# Nanobody substitutions against a Deinococcaceae cupin

The target is a quercetin dioxygenase-like cupin family protein from Deinococcaceae.

Target sequence: MTDIDLLIEQARGPYTQAEISVVNDHAVSLSVFEGQYPWHRHPESDETFVCLRGCLVLEVEGQLEVRLQPGGVYTVPAGVAHRSRGEGRTANLSIGVRERVTEMLE

Starting nanobody, numbered sequentially along the chain: QVQLQESGGGLVQAGGSLRLSCAASAALSSNSDFGWYRQAPGKERAAAAAANGGGTTRAADSVKGRFTISRDNAKNTVYLQMNSLKPEDTAVYYCAALDFYDGPKTYWGQGTQVTVSS

Computed backbone of the complex, before any changes:
């Protein structure tokens, strides 16, 4: 049994990431952070974000930024460039294919 | 700050092989992502091969079966084995890593020229 609230409380440093669950070939990962993740894409995996704390801001190529409050959900399609930032201390889940690669863009 | 330095580029005839190396100035975390990118004249930089920290690799369709990415953690070095080279593979090749030790940060090498002649 995983207690997400406890993991968020225990997270230290500018960025903490942990794989908290696996379902089929997909992983659910928790991120707790205060900064920005650089521009990237996953060529063969969609990536779903669920905001749990703070405000998760997703910059997505070809569209206006997406702002997620706690409870907000958004899926970036495979191959679409994006970056994320937290306004204040932010926590989110990310869900995608566990054995995926990342293409760095900046 | 981590610095990446490529080596092993040069001039090779079509059908030949080269092995590129990318040395990191400090150890990257075992879960870092890394890749090789190339930029041909007049083109945008594009991924040639990528790997995650778990050993999953992907090669771009244009090089699939010919290029293989690998990592030697003991030497802090990432490799690109390039076989059956074609003139279309001529480009500047860059190594890049996304590391998480002090937050998610991308590091890029300076690039090494690969020229494939007919």
């Amino acid at each position: 049994m995983t207690d997400i609230d406890l993991l968020i409380e225990q997270a230290r440093g500018p960025y903490t990431q942990a794989e908290i669950s696996v379902v089929n070939d997909h992983a659910v990962s928790l991120s707790v952070f205060e900064g920005q993740y650089p521009w990237h894409r996953h060529p063969e995996s969609d990536e779903t974000f669920v905001c749990l704390r703070g405000c998760l801001v997703l910059e997505v190529e070809g569209q206006l930024e997406v702002r997620l409050q706690p409870g907000g959900v958004y899926t970036v399609p495979a191959g679409v460039a994006h970056r994320s930032r937290g306004e204040g201390r932010t926590a989110n889940l990310s869900i995608g294919v566990r054995e995926r690669v990342t293409e760095m863009l900046e | 700050q981590v610095q990446l330095q490529e080596s092993g580029g040069g001039l090779v005839q079509a059908g030949g092989s080269l092995r590129l190396s990318c040395a990191a100035s400090a150890a990257l975390s075992s879960n870092s992502d890394f890749g090789w990118y190339r930029q041909a004249p007049g083109k945008e930089r594009a991924a040639a091969a990528a790997a995650n920290g778990g050993g999953t690799t992907r090669a771009a369709d244009s090089v699939k079966g010919r290029f293989t990415i690998s990592r030697d953690n003991a030497k802090n070095t990432v490799y690109l084995q390039m076989n059956s080279l074609k003139p279309e593979d001529t480009a500047v090749y860059y190594c890049a890593a996304l590391d998480f030790y002090d937050g998610p940060k991308t590091y890029w090498g300076q690039g090494t020229q690969v020229t494939v002649s007919s």

All structures and binding outcomes here are predictions from a modelled interface, not measurements.

## D33->E/F100->L/G103->D

With D33->E/F100->L/G103->D, the modelled interface deteriorates sharply, and the starting design remains the current lead. In that design, D33 of CDR1 hydrogen-bonds to target T102. In CDR3, F100 rests against target Y15 and Y37, while G103 grazes target P14 and Y15. The mutant cannot be placed reliably. Leucine may fit the two tyrosines less well than a phenyl ring does, but the three effects cannot be separated.

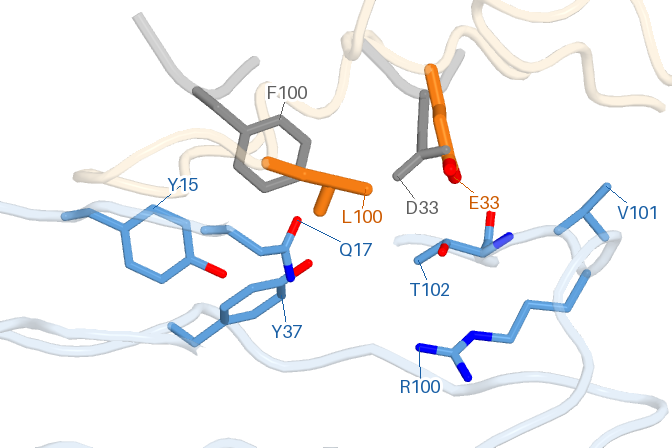
F100->L and D33->E overlaid on the earlier pose near target Y15, Y37 and T102, with old side chains gray, new ones orange and target residues blue. The close-ups each come from a single predicted structure, whose polar contacts are dashed; the text follows the consensus of the predictions, so the two can differ.

## L28->I/R58->Y/T106->I

The L28->I/R58->Y/T106->I mutant is predicted to bind far worse and is set aside. It has no dependable pose. In the current lead, R58 of CDR2 forms salt bridges with target E44 and E103, which a neutral tyrosine cannot reproduce. T106 of CDR3 lies against target M104 and E106, and L28 of CDR1 makes no lasting contact. Losing the arginine is a plausible cause, though it is not tested alone.

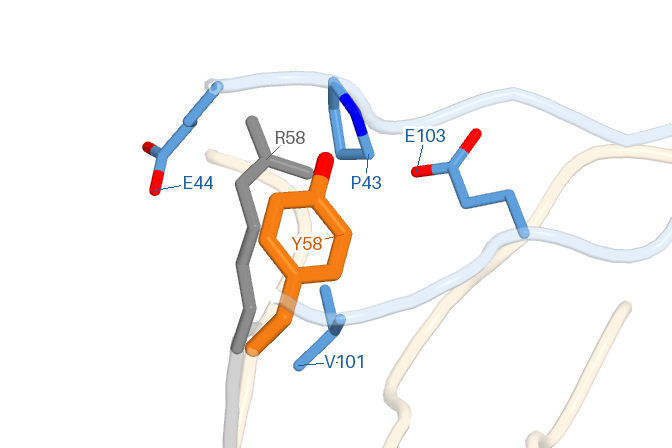
R58->Y overlaid on the earlier pose, with target P43, E44, V101 and E103.

## D102->E

The modelled interface improves with D102->E, and this mutant becomes the current lead. The CDR3 side chain keeps its negative charge and grows by one methylene, but it only brushes target P14 in either form. Nearby, binder P104 loses its packing against target P38. The contacts do not explain the gain.

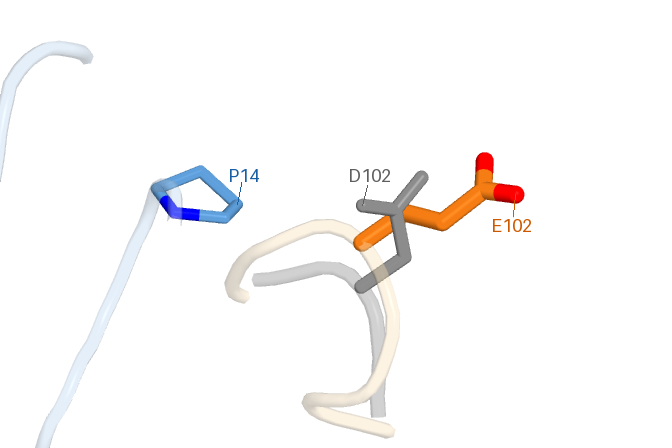
D102->E beside target P14.

## L98->Y/E102->V/P104->I

Much worse binding is predicted for L98->Y/E102->V/P104->I, so these CDR3 substitutions are dropped. In the current lead, L98 sits against target Y37, P38 and M104, P104 meets target Y15 and Y37, and E102 is peripheral. The mutant's placement is uncertain. A bulky tyrosine could crowd this hydrophobic patch, and replacing proline could loosen the loop that covers it.

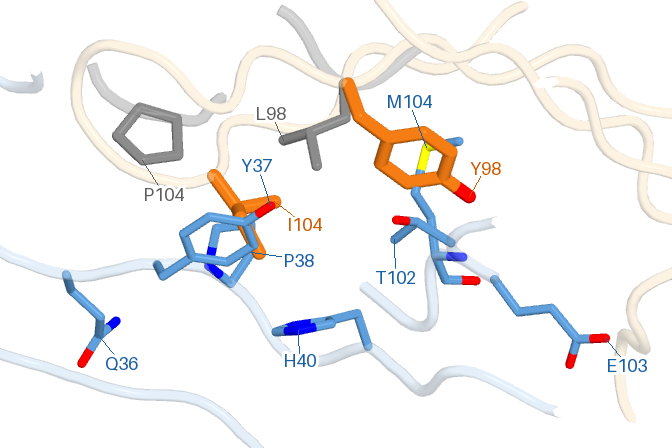
P104->I and L98->Y overlaid on the earlier pose, with target Y37, P38 and M104.

## G103->L

G103->L alone makes the modelled interface deteriorate greatly, and glycine stays. This CDR3 glycine lightly touches target P14 and Y15, whereas leucine packs against P14, so an added hydrophobic contact is no guarantee of a gain. Glycine can adopt backbone angles that are unfavorable for leucine, and the loop may depend on that freedom.

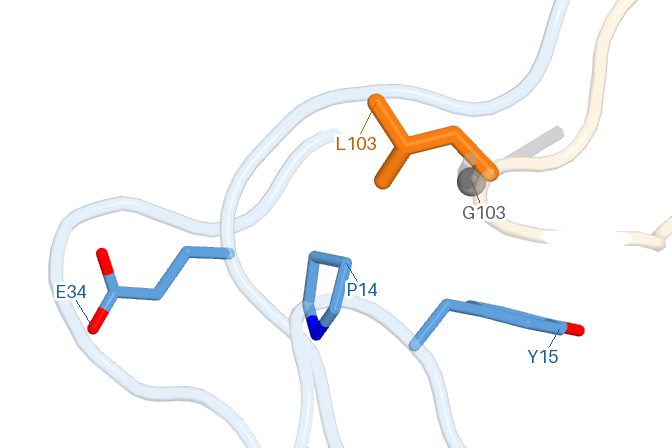
G103->L with target P14, Y15 and E34.

## F34->W/G54->R/Y101->N

The F34->W/G54->R/Y101->N mutant is predicted to bind better and takes over as the current lead. Where G54 of CDR2 has no stable contact, arginine forms salt bridges with target E19 and E99 and lies against target R98, despite their like charges. Binder T56 also gains a hydrogen bond to target E99.

Position 34 in CDR1 still only grazes target M104, and position 101 in CDR3 stays out of regular contact. Reaching the acidic residues is therefore the likeliest source of the gain, although no mutant isolates it.

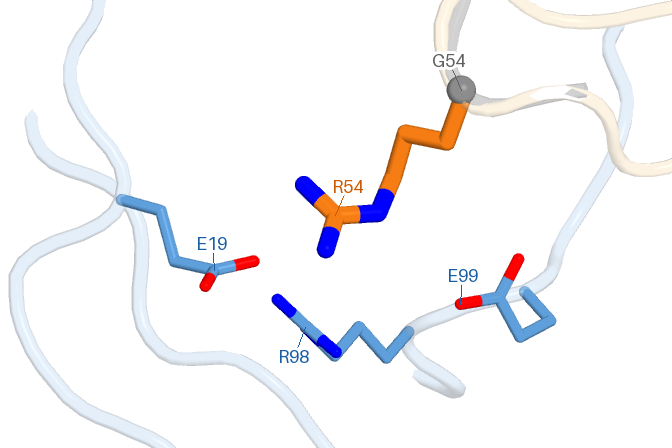
G54->R with target E19, R98 and E99.

## G35->N/A51->N/T56->D

The modelled interface deteriorates markedly under G35->N/A51->N/T56->D, and none of the three is kept. In CDR2, D56 replaces threonine's hydrogen bond to target E99 with a close approach of two negative charges, and N51 loses alanine's faint touch on target V101. In CDR1, N35 gains a hydrogen bond to the backbone of target T102 and packs against target M104, but binder Y37 loses its own packing there. Repulsion and disturbed packing may outweigh the new contacts.

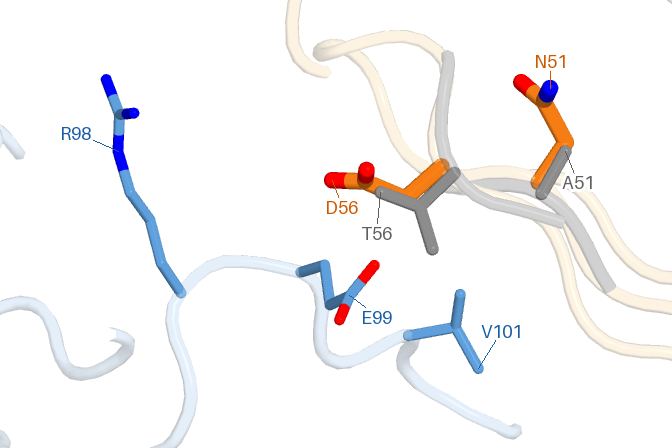
T56->D and A51->N with target R98, E99 and V101.

## S32->A/D33->E/T106->I

Better binding is predicted for S32->A/D33->E/T106->I, and all three enter the current lead. In CDR3, isoleucine keeps threonine's contact with target M104 and trades target E106 for P38, placing a nonpolar side chain against nonpolar partners. In CDR1, E33 hydrogen-bonds to target T102, which D33 only packs against in the preceding lead, while position 32 stays off the interface.

Elsewhere, binder R58 gains a hydrogen bond to the backbone of target E99, and target P38 now meets binder P104 instead of L98. No single substitution can take the credit. Both D33->E and T106->I appear earlier in mutants that fare badly, so a poor combination does not rule out its members.

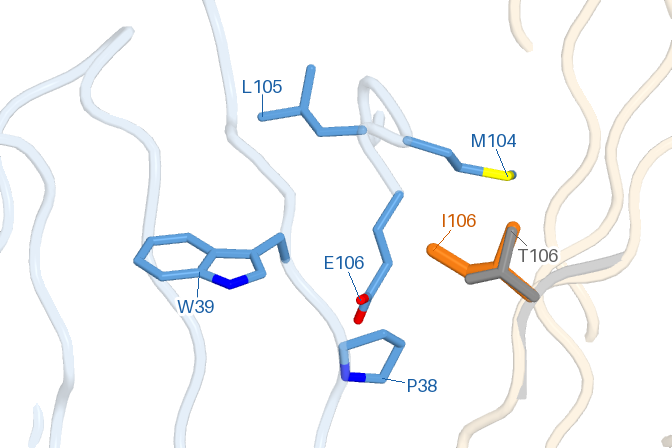
T106->I with target P38, M104 and E106.

## P104->L

On its own, P104->L is predicted to bind far worse, so proline is retained. In the current lead, this CDR3 residue nestles against target Y15, Y37 and P38. With leucine, no reliable pose emerges. Proline both packs well on aromatic rings and restrains the backbone, and either property could be what the larger, more flexible leucine fails to replace.

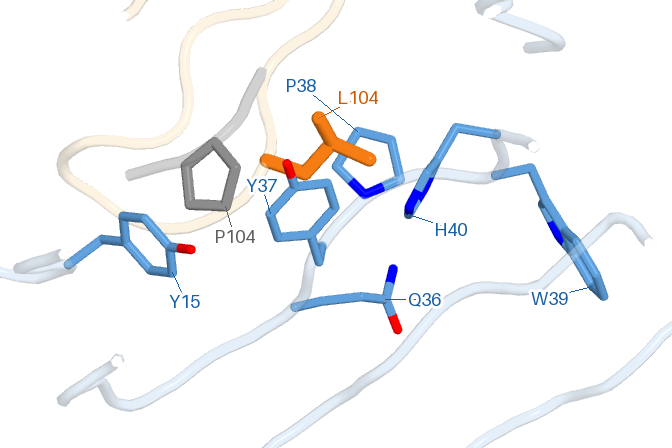
P104->L overlaid on the earlier pose, with target Y15, Y37 and P38.

## E33->D/R54->G/R58->Y

With E33->D/R54->G/R58->Y, the modelled interface deteriorates severely, and the current lead stands. Binder D33 still hydrogen-bonds to target T102, but G54 gives up the salt bridge to target E19 and the packing on R98. Binder Y58 lies against target P43, E44 and V101 without arginine's hydrogen bond to the E99 backbone. Removing two positive charges from CDR2 probably suits this acidic surface poorly, even though binder K64 picks up a salt bridge to target E44.

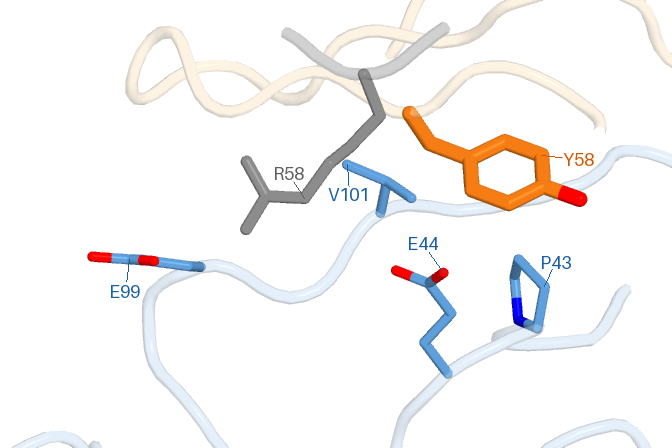
R58->Y with target P43, E44, E99 and V101.

## R58->K/P104->A/I106->K

The R58->K/P104->A/I106->K mutant is predicted to bind much worse and is discarded. Its pose is unresolved, leaving only the old contacts as clues. Lysine keeps the charge of binder R58 but may miss its hydrogen bond to the target E99 backbone. In CDR3, alanine removes the proline ring from target Y15, Y37 and P38, and K106 brings a charge to where isoleucine meets target P38 and M104.

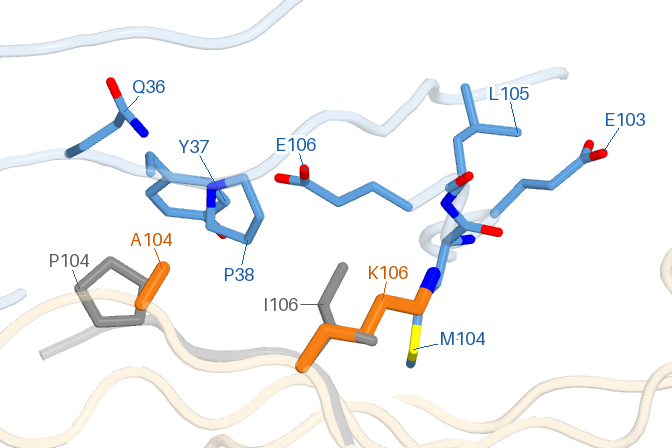
P104->A and I106->K overlaid on the earlier pose, with target Y37, P38 and M104.

## N31->D/L98->F/I106->P

N31->D/L98->F/I106->P causes a large deterioration of the modelled interface and is not carried forward. No trustworthy placement is found. In the current lead, N31 of CDR1 only skims target Q17, while L98 and I106 together cover target Y37, P38 and M104. Phenylalanine may be too bulky there, as suspected for tyrosine, and proline at binder position 106 could distort the CDR3 backbone.

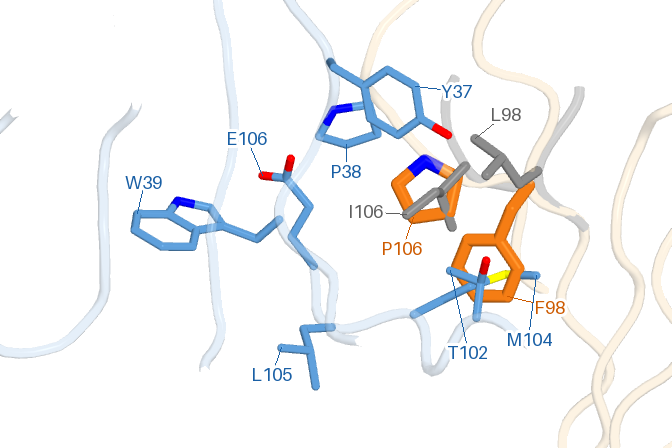
L98->F and I106->P overlaid on the earlier pose, with target Y37, P38 and M104.

## N52->K

Far worse binding is predicted for N52->K, and the current lead keeps its asparagine. This CDR2 residue hydrogen-bonds to the backbone of target R100 and rests on V101. Lysine preserves the hydrogen bond but packs against target E99 and R100 instead. The site may need a compact side chain that can stay on V101. Extra positive charge evidently does not help everywhere in CDR2.

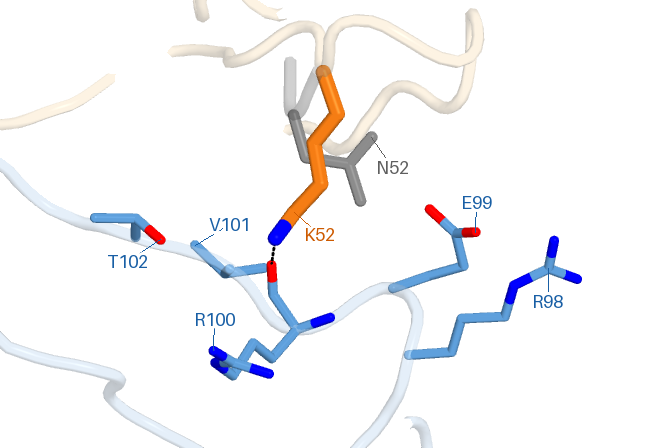
N52->K with target E99, R100 and V101.

## E33->M/N52->R/R54->S

The modelled interface deteriorates steeply with E33->M/N52->R/R54->S, leaving the current lead unchanged. The mutant settles into no convincing pose. Methionine lacks the carboxylate that hydrogen-bonds to target T102, and serine cannot form a salt bridge with target E19. Arginine puts another long, charged side chain where asparagine meets target R100 and V101. Any of these changes could contribute.

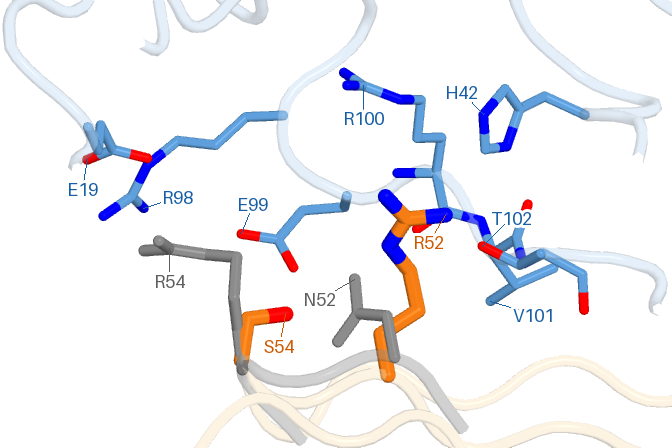
N52->R and R54->S overlaid on the earlier pose, with target E19, R98, R100 and V101.

## N52->H/R54->K/L98->S

The N52->H/R54->K/L98->S mutant is predicted to bind far worse and goes no further. Its contacts cannot be assigned with confidence. Histidine may fit poorly beside the target R100 backbone, and lysine, though still positive, may not reach target E19 as arginine does. Serine also removes most of the nonpolar surface that binder L98 presents to target Y37 and M104.

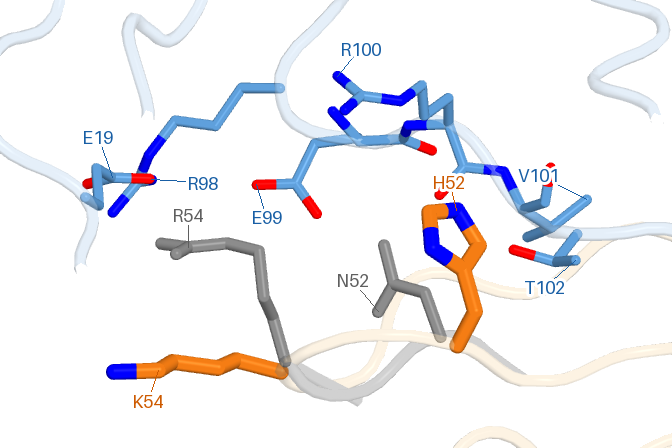
N52->H and R54->K overlaid on the earlier pose, with target E19, R98, R100 and V101.

## N52->I/A96->V/F100->T

Under N52->I/A96->V/F100->T, the modelled interface deteriorates greatly, and the current lead holds. Without a dependable pose, the reasons are tentative. Isoleucine's side chain cannot hydrogen-bond to the target R100 backbone, and threonine offers target Y15 and Y37 much less surface than phenylalanine. Valine adds bulk at the base of CDR3, where A96 just reaches target M104.

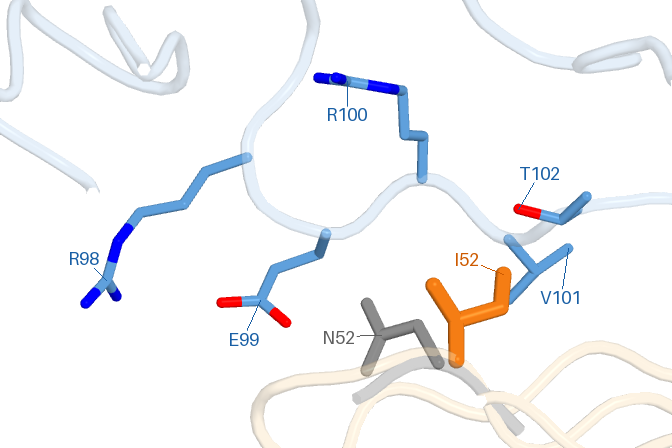
N52->I overlaid on the earlier pose, with target E99, R100 and V101.

## E33->D/E102->D/I106->T

E33->D/E102->D/I106->T, which restores three starting residues, is predicted to bind much worse and is not adopted. Binder D33 keeps the hydrogen bond to target T102, and D102 still brushes target P14. Binder T106 meets target M104 and E106 but leaves P38, as does binder P104, while binder R58 loses its hydrogen bond to the target E99 backbone. Uncovering P38 may matter, but the result supports the three replaced residues only as a group.

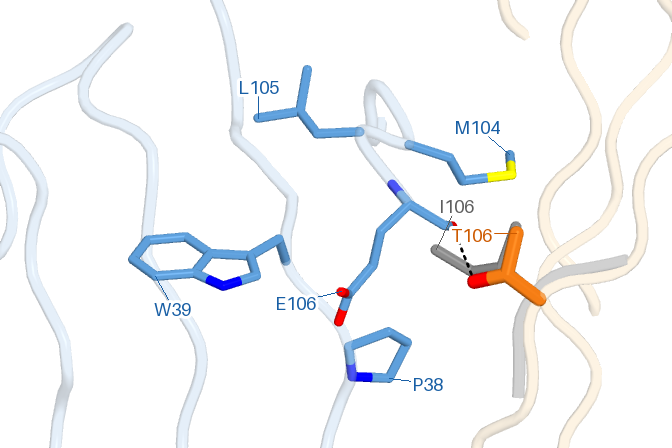
I106->T with target P38, M104 and E106.

## S32->A/D33->E/F34->W/G54->R/Y101->N/D102->E/T106->I

The best design overall carries these seven substitutions. It is predicted to bind far better than the starting nanobody, and its interface is modelled with confidence.

Final sequence: QVQLQESGGGLVQAGGSLRLSCAASAALSSNAEWGWYRQAPGKERAAAAAANGRGTTRAADSVKGRFTISRDNAKNTVYLQMNSLKPEDTAVYYCAALDFNEGPKIYWGQGTQVTVSS

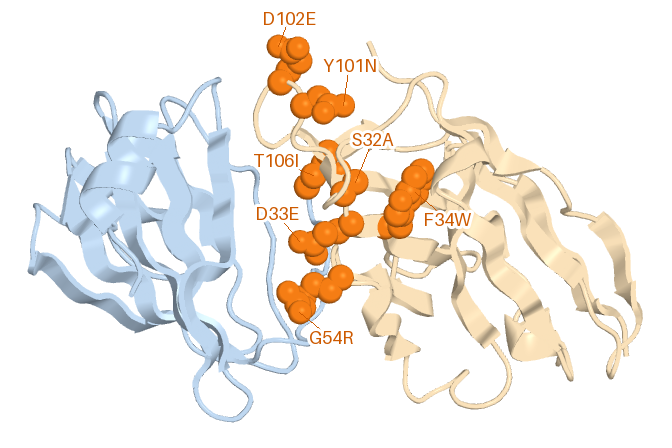
The final complex, with the target pale blue, the binder pale orange and side chains that differ from the start as orange spheres.

## What the predictions favor against this target

The predictions favor close-fitting nonpolar side chains over target Y15, Y37, P38 and M104. CDR3 supplies leucine at 98, an aromatic ring at 100, proline at 104 and isoleucine at 106, with glycine preferred at 103. In the framework, binder Y37 and W108 pack against target M104 and hydrogen-bond to the backbone of target M104 and E106, respectively, though neither is varied.

Along the target's E99 to T102 stretch and at E19, the favored partners are mostly polar. Binder E33 hydrogen-bonds to target T102, a compact N52 to the target R100 backbone, and a neutral T56 to target E99. Arginine at binder position 54 pairs with target E19, and arginine at 58 reaches the target E99 backbone. Glutamate is preferred to aspartate at binder position 102, for no visible reason.

The clearest changes to avoid are G103->L, P104->L and N52->K, each of which alone makes predicted binding far worse. Evidence from combined substitutions also argues, less firmly, against resizing binder L98, removing the F100 ring, placing an acid at binder position 56 or giving up the CDR2 arginines.